Design review of a nanobody against MraZ

A protein surface built largely from β-strands, with charged and nonpolar side chains side by side, poses an awkward chemical problem: a binder that covers the greasy parts must also compensate nearby polar groups for the water they lose. The bacterial transcriptional regulator MraZ presented such a site to a 113-residue nanobody. All structures and outcomes here were computed, by predicting each complex and scoring its interface, and none was measured.

Target sequence: MFIGEYQHAIDGKGRLAIPAKFRKQLARQAVVTRGLDNCLFVYPLTEWKELAEKLAALPMSQANSRAFARLMLAGAMDVDMDSQGRVLLPEYLREYAGLKKETVVVGLFNRLEIWDRTVWEKYRTKTEKQAEQIAEQMGELGV

Starting nanobody: QVQLVESGGGLVQPGRSLRLSCAASGYDFISKSLAWYRQAPGKQRELVASIDFSGDTKYADSVKGRFTISRDNGKNTVYLQMNSLKPEDTAVYYCNVGAFDYWGQGTQVTVSS

A model of the two together, with the target as the first chain:
């Protein structure tokens, strides 16, 4: 399972080291795509196949279903790790997430997320200030 | 549609060299690991050499020092330079791109006197 957050830098060629803790579960092959909230989602291939099947099954008659599938499926790129545990992030994905030099890699059980460090800190600060309200809402959904 | 085309196989005498090529269409190699595998009759397919997107290489012990994998991202092509060929190198050679099970149709290499 992916848990925790780690700060890493993107080099001049767009390479980002995957935290060593996450490399075994991510394996040799990963899929990187557009995330929600201006980040990138990174899935192991097995998790990606499950998600992609669900996205492909969304109702084609609904504009929101088509828009979400295009965002996630058309944005996706398979990437490999090099011998030093780095992945090459495509430029269009780095632009989408607003990634600069400093990033945060976040583990979310079955996926990783890659955030610009400044964007992550703003999101985290907001979420921490709202923690009680969020917890009450999750209790209403049976979490 | 991804298509991988191997070329450069053939019949050669022991001690000679061959250079295999694999060109891709419909797919970009730049962020991918590339590999050559081989399969001799009656045996399982085995890894021969791999090269990651940073250029780091790995080789099977049986080919170290004799074979060299390289890549040309501008031509979307991976190469296998095979020197000092032995009869044991006889096999169908396949290129592989990433772990998404993209494979070529293979090219036969036969080393025989």
């Amino acid at each position: 399972m992916f848990i925790g957050e780690y700060q890493h830098a993107i080099d001049g060629k767009g390479r980002l080291a995957i935290p060593a803790k996450f490399r075994k579960q991510l394996a040799r092959q990963a899929v990187v795509t557009r995330g929600l909230d201006n980040c990138l989602f990174v899935y192991p291939l097995t998790e990606w196949k499950e998600l992609a099947e669900k996205l492909a099954a969304l109702p084609m008659s609904q504009a929101n279903s088509r828009a979400f599938a295009r965002l996630m499926l058309a944005g996706a790129m398979d990437v490999d790790m090099d011998s030093q545990g780095r992945v090459l992030l495509p430029e269009y994905l780095r632009e989408y997430a607003g990634l600069k030099k400093e990033t945060v890699v976040v583990g979310l059980f079955n996926r990783l997320e890659i955030w610009d460090r400044t964007v992550w800190e703003k999101y985290r600060t907001k979420t921490e200030k709202q923690a009680e309200q969020i917890a009450e809402q999750m209790g209403e959904l049976g979490v | 549609q991804v298509q991988l085309v191997e070329s450069g196989g053939g019949l050669v005498q022991p001690g000679r060299s061959l250079r295999l090529s694999c060109a891709a269409s419909g797919y970009d190699f730049i962020s991918k690991s590339l590999a050559w595998y081989r399969q001799a009759p009656g045996k399982q397919r085995e890894l021969v050499a791999s090269i990651d997107f940073s250029g780091d290489t790995k080789y099977a012990d049986s080919v170290k020092g004799r074979f060299t994998i390289s890549r040309d991202n501008g031509k979307n092509t991976v190469y296998l330079q095979m020197n000092s060929l032995k009869p044991e190198d006889t096999a169908v050679y396949y290129c592989n791109v990433g772990a998404f099970d993209y494979w070529g149709q293979g090219t036969q290499v036969t080393v025989s006197s």

Numbering runs sequentially along each chain, with no antibody scheme. Changes are always to the nanobody, and target residues are marked as such. Each round began from the best design so far, called the template.

Round 1 made one change in each binding loop: K32R in CDR1, D52N in CDR2 and A99R in CDR3. The starting design could not be placed reliably on MraZ, so the old residues had no assignable contacts. The variant was inferior by the score and was dropped. Its placement was also uncertain, which left no structural explanation.

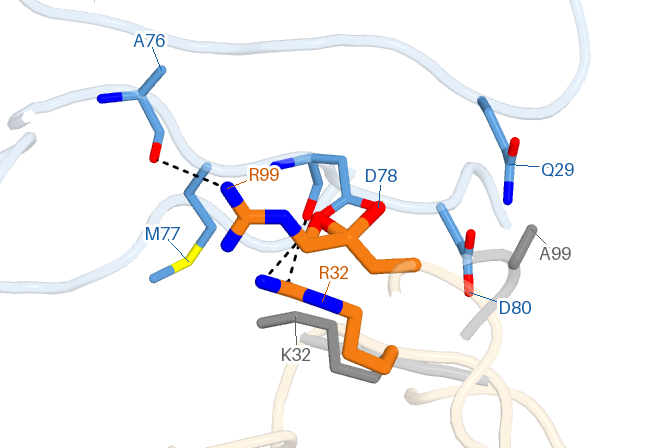
A99R and K32R near target Q29, D78 and D80, with the old binder laid onto the new pose; old side chains are gray, new ones orange and target residues blue. The close-ups each come from a single predicted structure, whose polar contacts are dashed; a bond that most other predictions lack is treated as absent in the text.

Round 2 introduced S33N in CDR1 and D56E in CDR2, again with no dependable contacts to start from. Computed binding went up, and this design became the template. The nanobody now had a defined position, in which N33 lay against target D80, hydrogen-bonded to it through its own backbone, and also bonded to the backbone of target M81. E56 rested on target S83. Both new side chains are longer, so added reach may have helped, although neither change was tested alone.

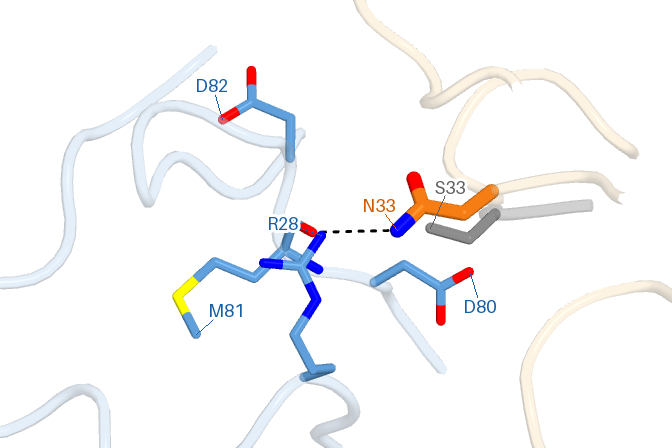
S33N beside target D80, M81 and D82.

Round 3 combined S31N in CDR1, F53Y in CDR2 and G98S in CDR3. S31 had shared a backbone-to-backbone hydrogen bond with target D80 and touched target L88. F53 had nestled among target R15, D80, M81, D82, R86, V87 and L88, while G98 grazed target Q29 and D80. The set was predicted to be severely damaging and was discarded. No reliable binding position survived. Each change added bulk at the interface, so crowding was a plausible cause.

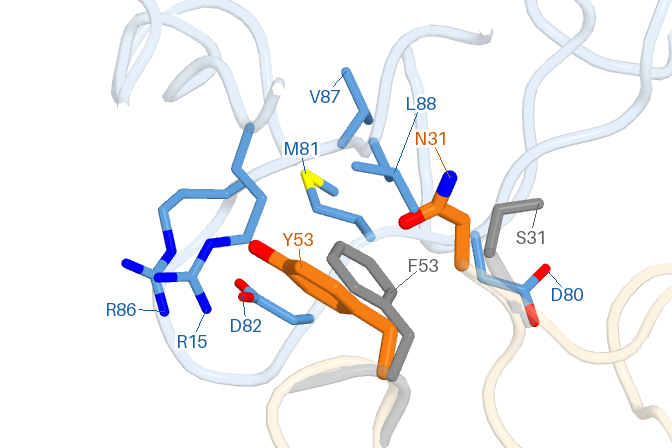
F53Y and S31N overlaid on the template's pose, near target R15, D80, R86 and L88.

Round 4 tested D52P alone. D52 had hydrogen-bonded to both the backbone and side chain of target S83, while sitting against the like-charged target D82. Computed binding fell sharply, and the template stood. The variant could not be docked with confidence. Proline removed the repulsion, but it restricts the backbone and has no polar side chain, so it may have distorted the loop next to F53.

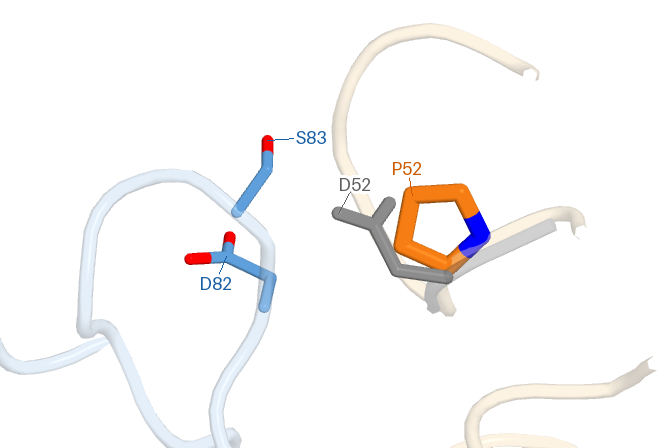
D52P with target D82 and S83.

Round 5 brought together K32F, N33S and A99V. K32 had leaned on target D78 and bonded to its backbone, N33 had engaged target D80 and M81, and A99 had touched target Q29 and bonded to it through the nanobody backbone. The changes were predicted to destabilize the complex greatly and were not kept. The model lost its defined arrangement, possibly because neighboring polar contacts along the target strand were disturbed together.

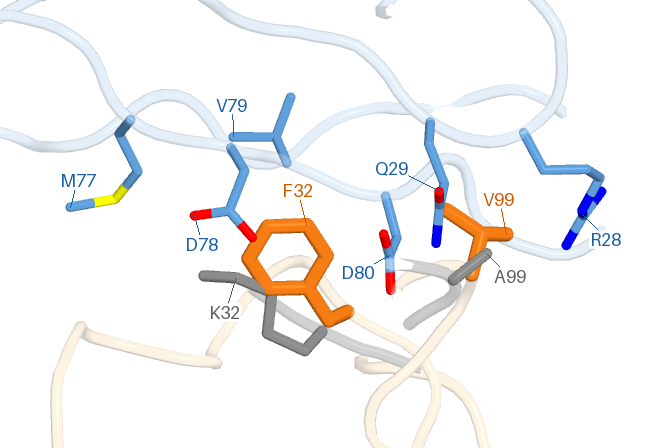
A99V and K32F overlaid on the template's pose, near target Q29, D78 and D80.

Round 6 made N33G, F53Y and S54F. Alongside the strand contacts of N33 and F53, S54 had formed hydrogen bonds with target R15, D82 and R86. This variant was far inferior by the score and was set aside, with no trustworthy position on MraZ. Phenylalanine cannot replace a serine hydroxyl among charged groups, though either of the other changes could also have been responsible.

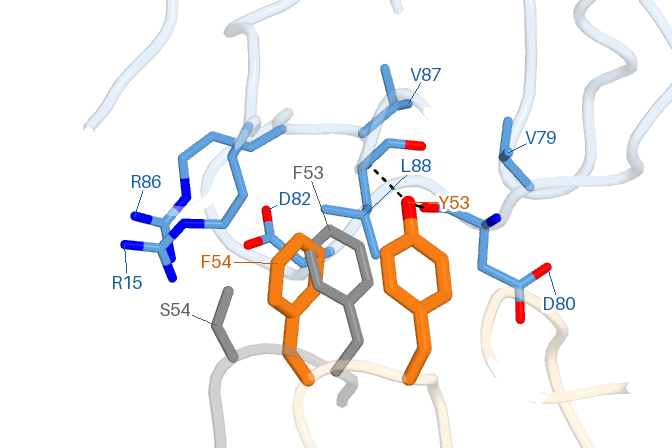
F53Y and S54F among target R15, D82, R86 and L88.

Round 7 paired F53Y with A99L, altering the ring that lay between target R15, D80 and L88 and the alanine that met target Q29. The pair was predicted to be very harmful, so the template was retained. The nanobody's placement became uncertain. Both replacements were larger, which suggested limited room at one or both positions.

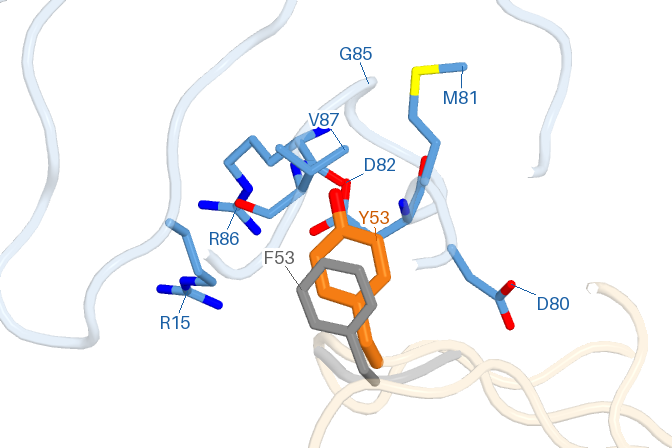
F53Y overlaid on the template's pose, near target R15, D80, D82 and R86.

Round 8 applied N33S and A99V with K32 left intact. The old residues had contacted target D80 and M81, and target Q29, respectively. Computed binding dropped steeply, and neither change was adopted. With no credible complex here either, K32F was evidently not required for the kind of loss seen in round 5. The shortened residue 33 and the branched residue 99 both remained suspects.

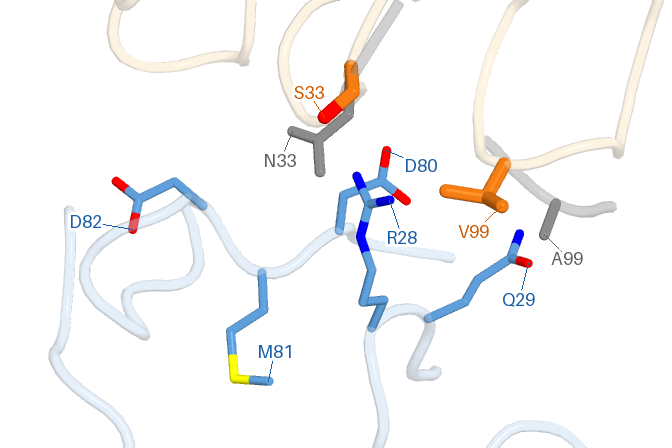
A99V and N33S near target Q29, D80 and M81.

Round 9 tried D52Y and A99E, where D52 had met target D82 and S83 and A99 had met target Q29. The combination was predicted to be highly damaging and was abandoned. It gave no dependable contacts to inspect. Tyrosine may have been too large for its place, while glutamate brought bulk and negative charge toward an already acidic surface.

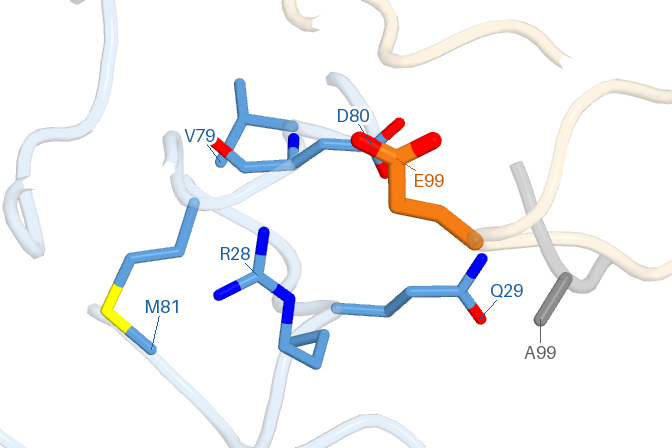
A99E overlaid on the template's pose, near target R28, Q29 and D80.

Round 10 made I30N in CDR1 and Y102W in CDR3. I30 had only brushed target L88, and Y102 had no consistent partner. The changes were predicted to be tolerated, leaving the score about level, and the template stayed as it was. N30 still brushed target L88, and W102 just reached target D78. Such marginal contacts probably contributed little either way.

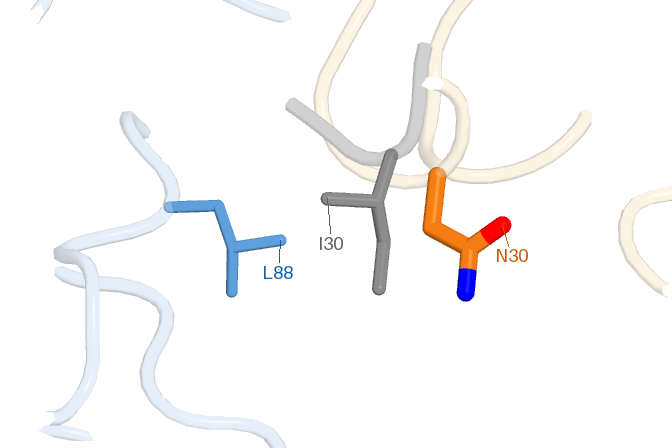
I30N beside target L88.

Round 11 altered CDR1 with Y27H, K32L and N33G. Y27 and K32 had both pressed against target D78, bonding to its side chain and backbone respectively, and N33 had held target D80 and M81. A large destabilization was predicted, and the variant was dropped. It had no settled position, plausibly because so much of the loop's hydrogen bonding to the strand was altered at once.

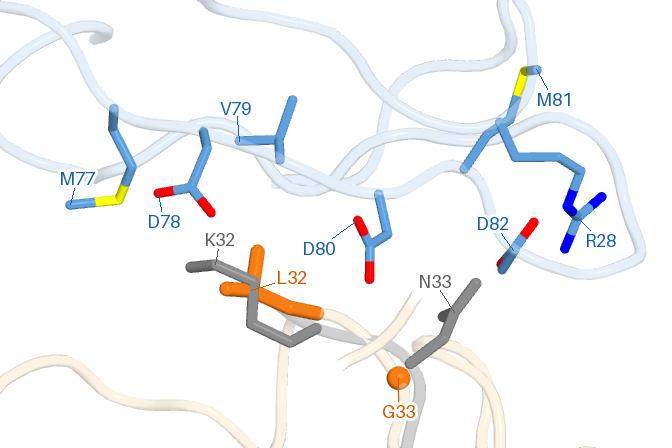
K32L and N33G overlaid on the template's pose, along target D78, D80 and M81.

Round 12 combined S31T, L34A and D52S. S31 had contacted target D80 and L88, L34 in CDR1 had no regular contact, and D52 had bonded to target S83 beside the negative charge of target D82. The set was predicted to be advantageous, and all three changes entered the template. T31 kept the backbone pairing with target D80, added a hydrogen bond to the backbone of target D78, and touched target V79 as well as L88. S52 rested on target D82, and A34 stayed out of contact.

Threonine's extra methyl group and the removal of a charge at 52 were both reasonable explanations, but they could not be separated. The neighbors adjusted too: E56 gained a bond to the backbone of target S83 and came against the like-charged target D82, while S54 lost its bond to target R15.

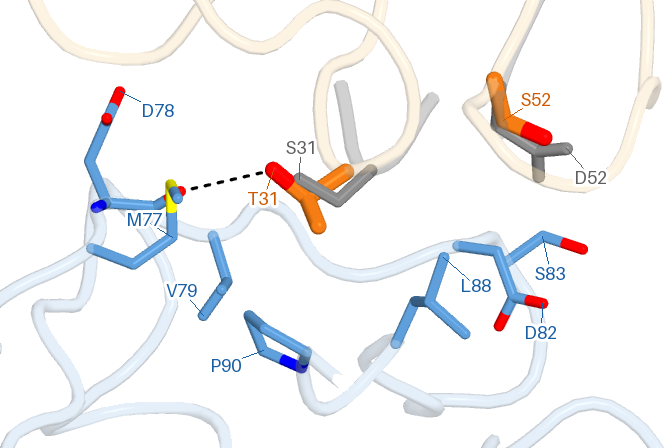
S31T and D52S with target D78, V79, D82, S83 and L88.

Round 13 introduced K32Y and A99R. By now K32 formed a salt bridge with target D78 in addition to its earlier contacts, and A99 still met target Q29. Computed binding went far down, and the template was unchanged. No convincing arrangement emerged. Tyrosine could not have kept the salt bridge, and arginine may not have fitted where alanine did.

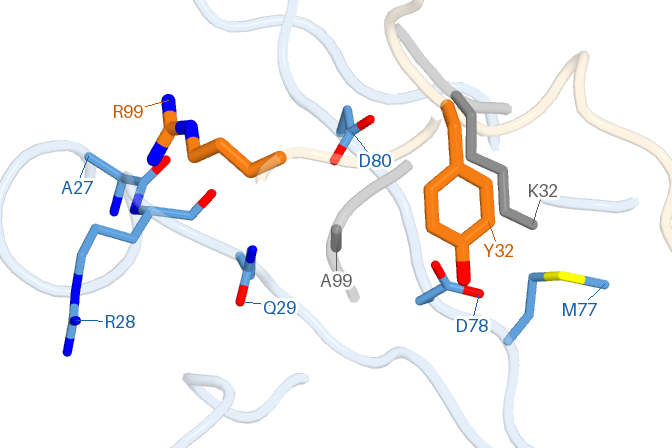
A99R and K32Y overlaid on the template's pose, near target Q29, D78 and D80.

Round 14 coupled T31S with F53Y. T31 had touched target D78, V79, D80 and L88, and F53 occupied its usual site. The variant was much inferior by the score and was not kept, although it still docked in a defined way. S31 lacked the contacts with target D78 and V79, and E56 no longer rested on target D82. Y53 retained the ring's neighbors and added a hydrogen bond to the backbone of target R86. That bond may not have repaid the cost of taking a hydroxyl out of water, but the loss of threonine could also have accounted for the decline.

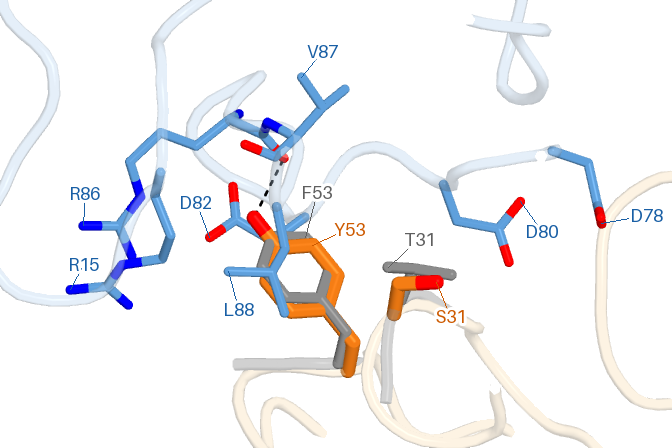
F53Y and T31S near target R15, D78, D80, R86 and L88.

Round 15 made F29I and I30Y in CDR1. F29 had no persistent target contact, and I30 now lay against target L88. The pair was predicted to stabilize the complex and was carried forward. I29 likewise stayed off the target, whereas Y30 covered both target M77 and L88. A broad ring spanning these nonpolar side chains was the likelier explanation, though an effect of I29 on loop shape was not excluded.

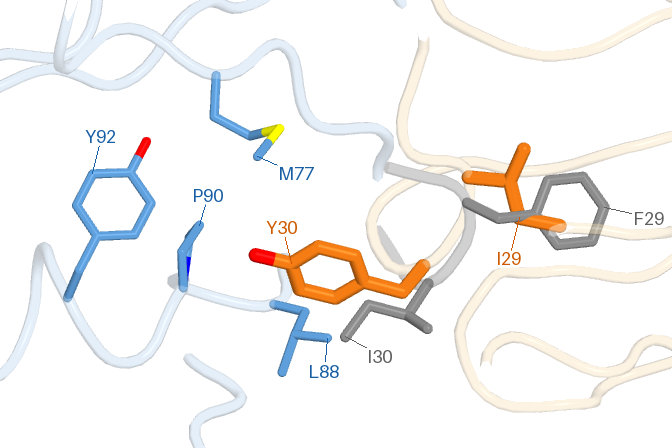
I30Y and F29I near target M77, L88 and P90.

Round 16 tested D28K and K32R, also in CDR1. D28 had skimmed target M77, and K32 had its salt bridge and hydrogen bond with target D78. The changes were predicted to be strongly harmful and were discarded. The nanobody no longer had a clear position. Extra positive charge was therefore not enough on this acidic surface, perhaps because the exact fit of lysine or the shape of the loop mattered more.

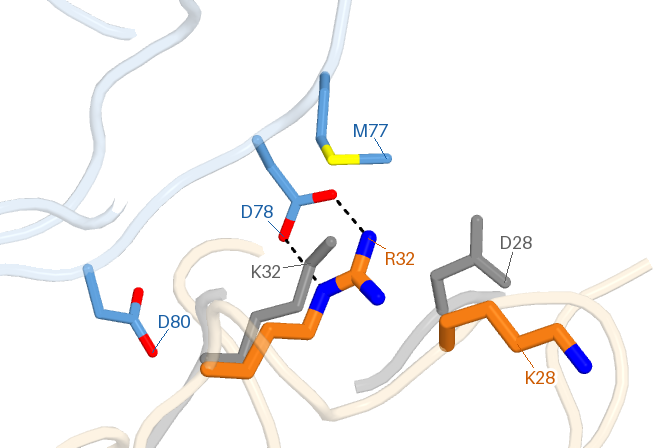
K32R and D28K near target M77, D78 and D80.

Round 17 combined T31L, S52Y and F100R. T31 had bonded to target D78 and D80 while touching target V79, L88 and P90. S52 had rested on target D82, and F100 in CDR3 on target L45 and D78. Computed binding fell a long way, leaving the template in place. The complex could not be modelled reliably. Larger residues at 31 and 52 may have crowded the interface, and arginine would be a poor partner for target L45.

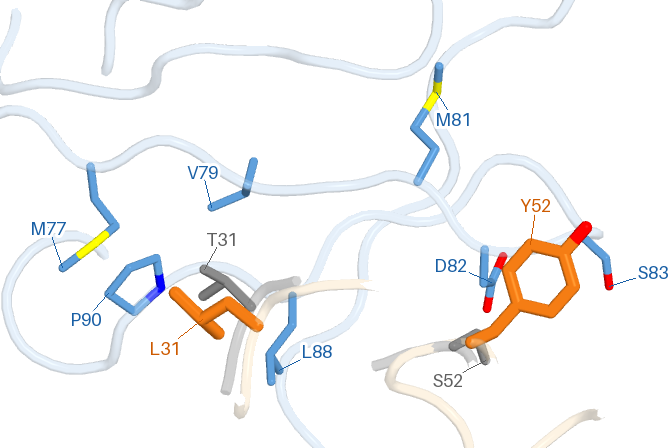
T31L and S52Y near target V79, D82, L88 and P90.

Round 18 made the single change D101G in CDR3, where the aspartate had no lasting contact with MraZ. It was predicted to be helpful and was adopted. G101 had no lasting contact either, so the contacts did not explain the gain. Removing a negative charge may have eased longer-range repulsion, or glycine may have let the loop carrying A99 and F100 relax.

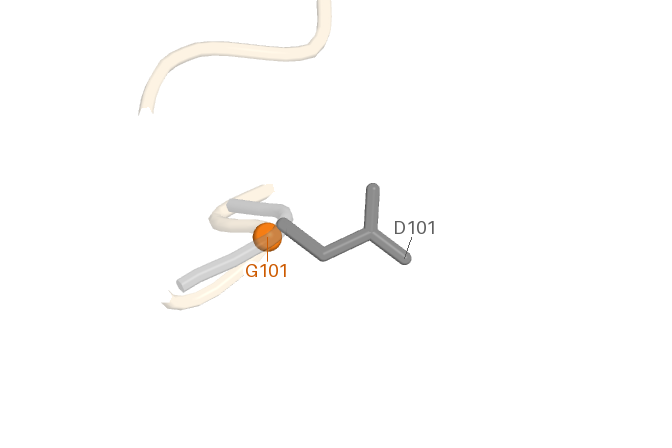
D101G, with no target residue close enough to be drawn.

The best design came from round 18 and carried F29I, I30Y, S31T, S33N, L34A, D52S, D56E and D101G. It was far superior to the start by the score, and its interface was predicted with confidence.

Final nanobody: QVQLVESGGGLVQPGRSLRLSCAASGYDIYTKNAAWYRQAPGKQRELVASISFSGETKYADSVKGRFTISRDNGKNTVYLQMNSLKPEDTAVYYCNVGAFGYWGQGTQVTVSS

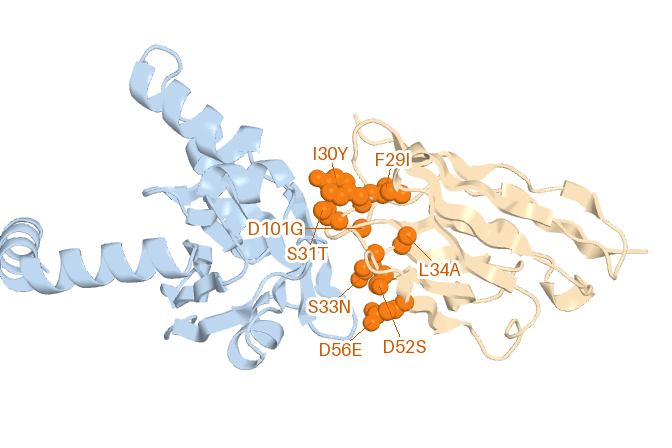
The whole final complex, with MraZ pale blue, the nanobody pale orange and side chains that differ from the start as orange spheres.

The predictions favored a binder that follows the target strand from D78 to M81 with hydrogen bonds. In CDR1 this meant Y27 and K32 on target D78, a compact threonine at 31 pairing with the target backbone, and asparagine at 33. Aromatic rings supplied much of the packing, with Y30 over target M77 and L88, F53 among the strand residues around target R15 and V87, and F100 against target L45. Small, neutral hydroxyl side chains at 52 and 54 suited target D82, and E56 reached target S83. In CDR3, the preference was for alanine at 99 against target Q29 and for glycine over aspartate at 101.

The predictions disfavored proline at 52 most directly. They also went against every variant with tyrosine at 52 or 53, a larger residue at 99, a replacement for K32, or N33 shortened to serine or glycine. Those changes always came with others, so each is a warning whose individual cost remains unknown.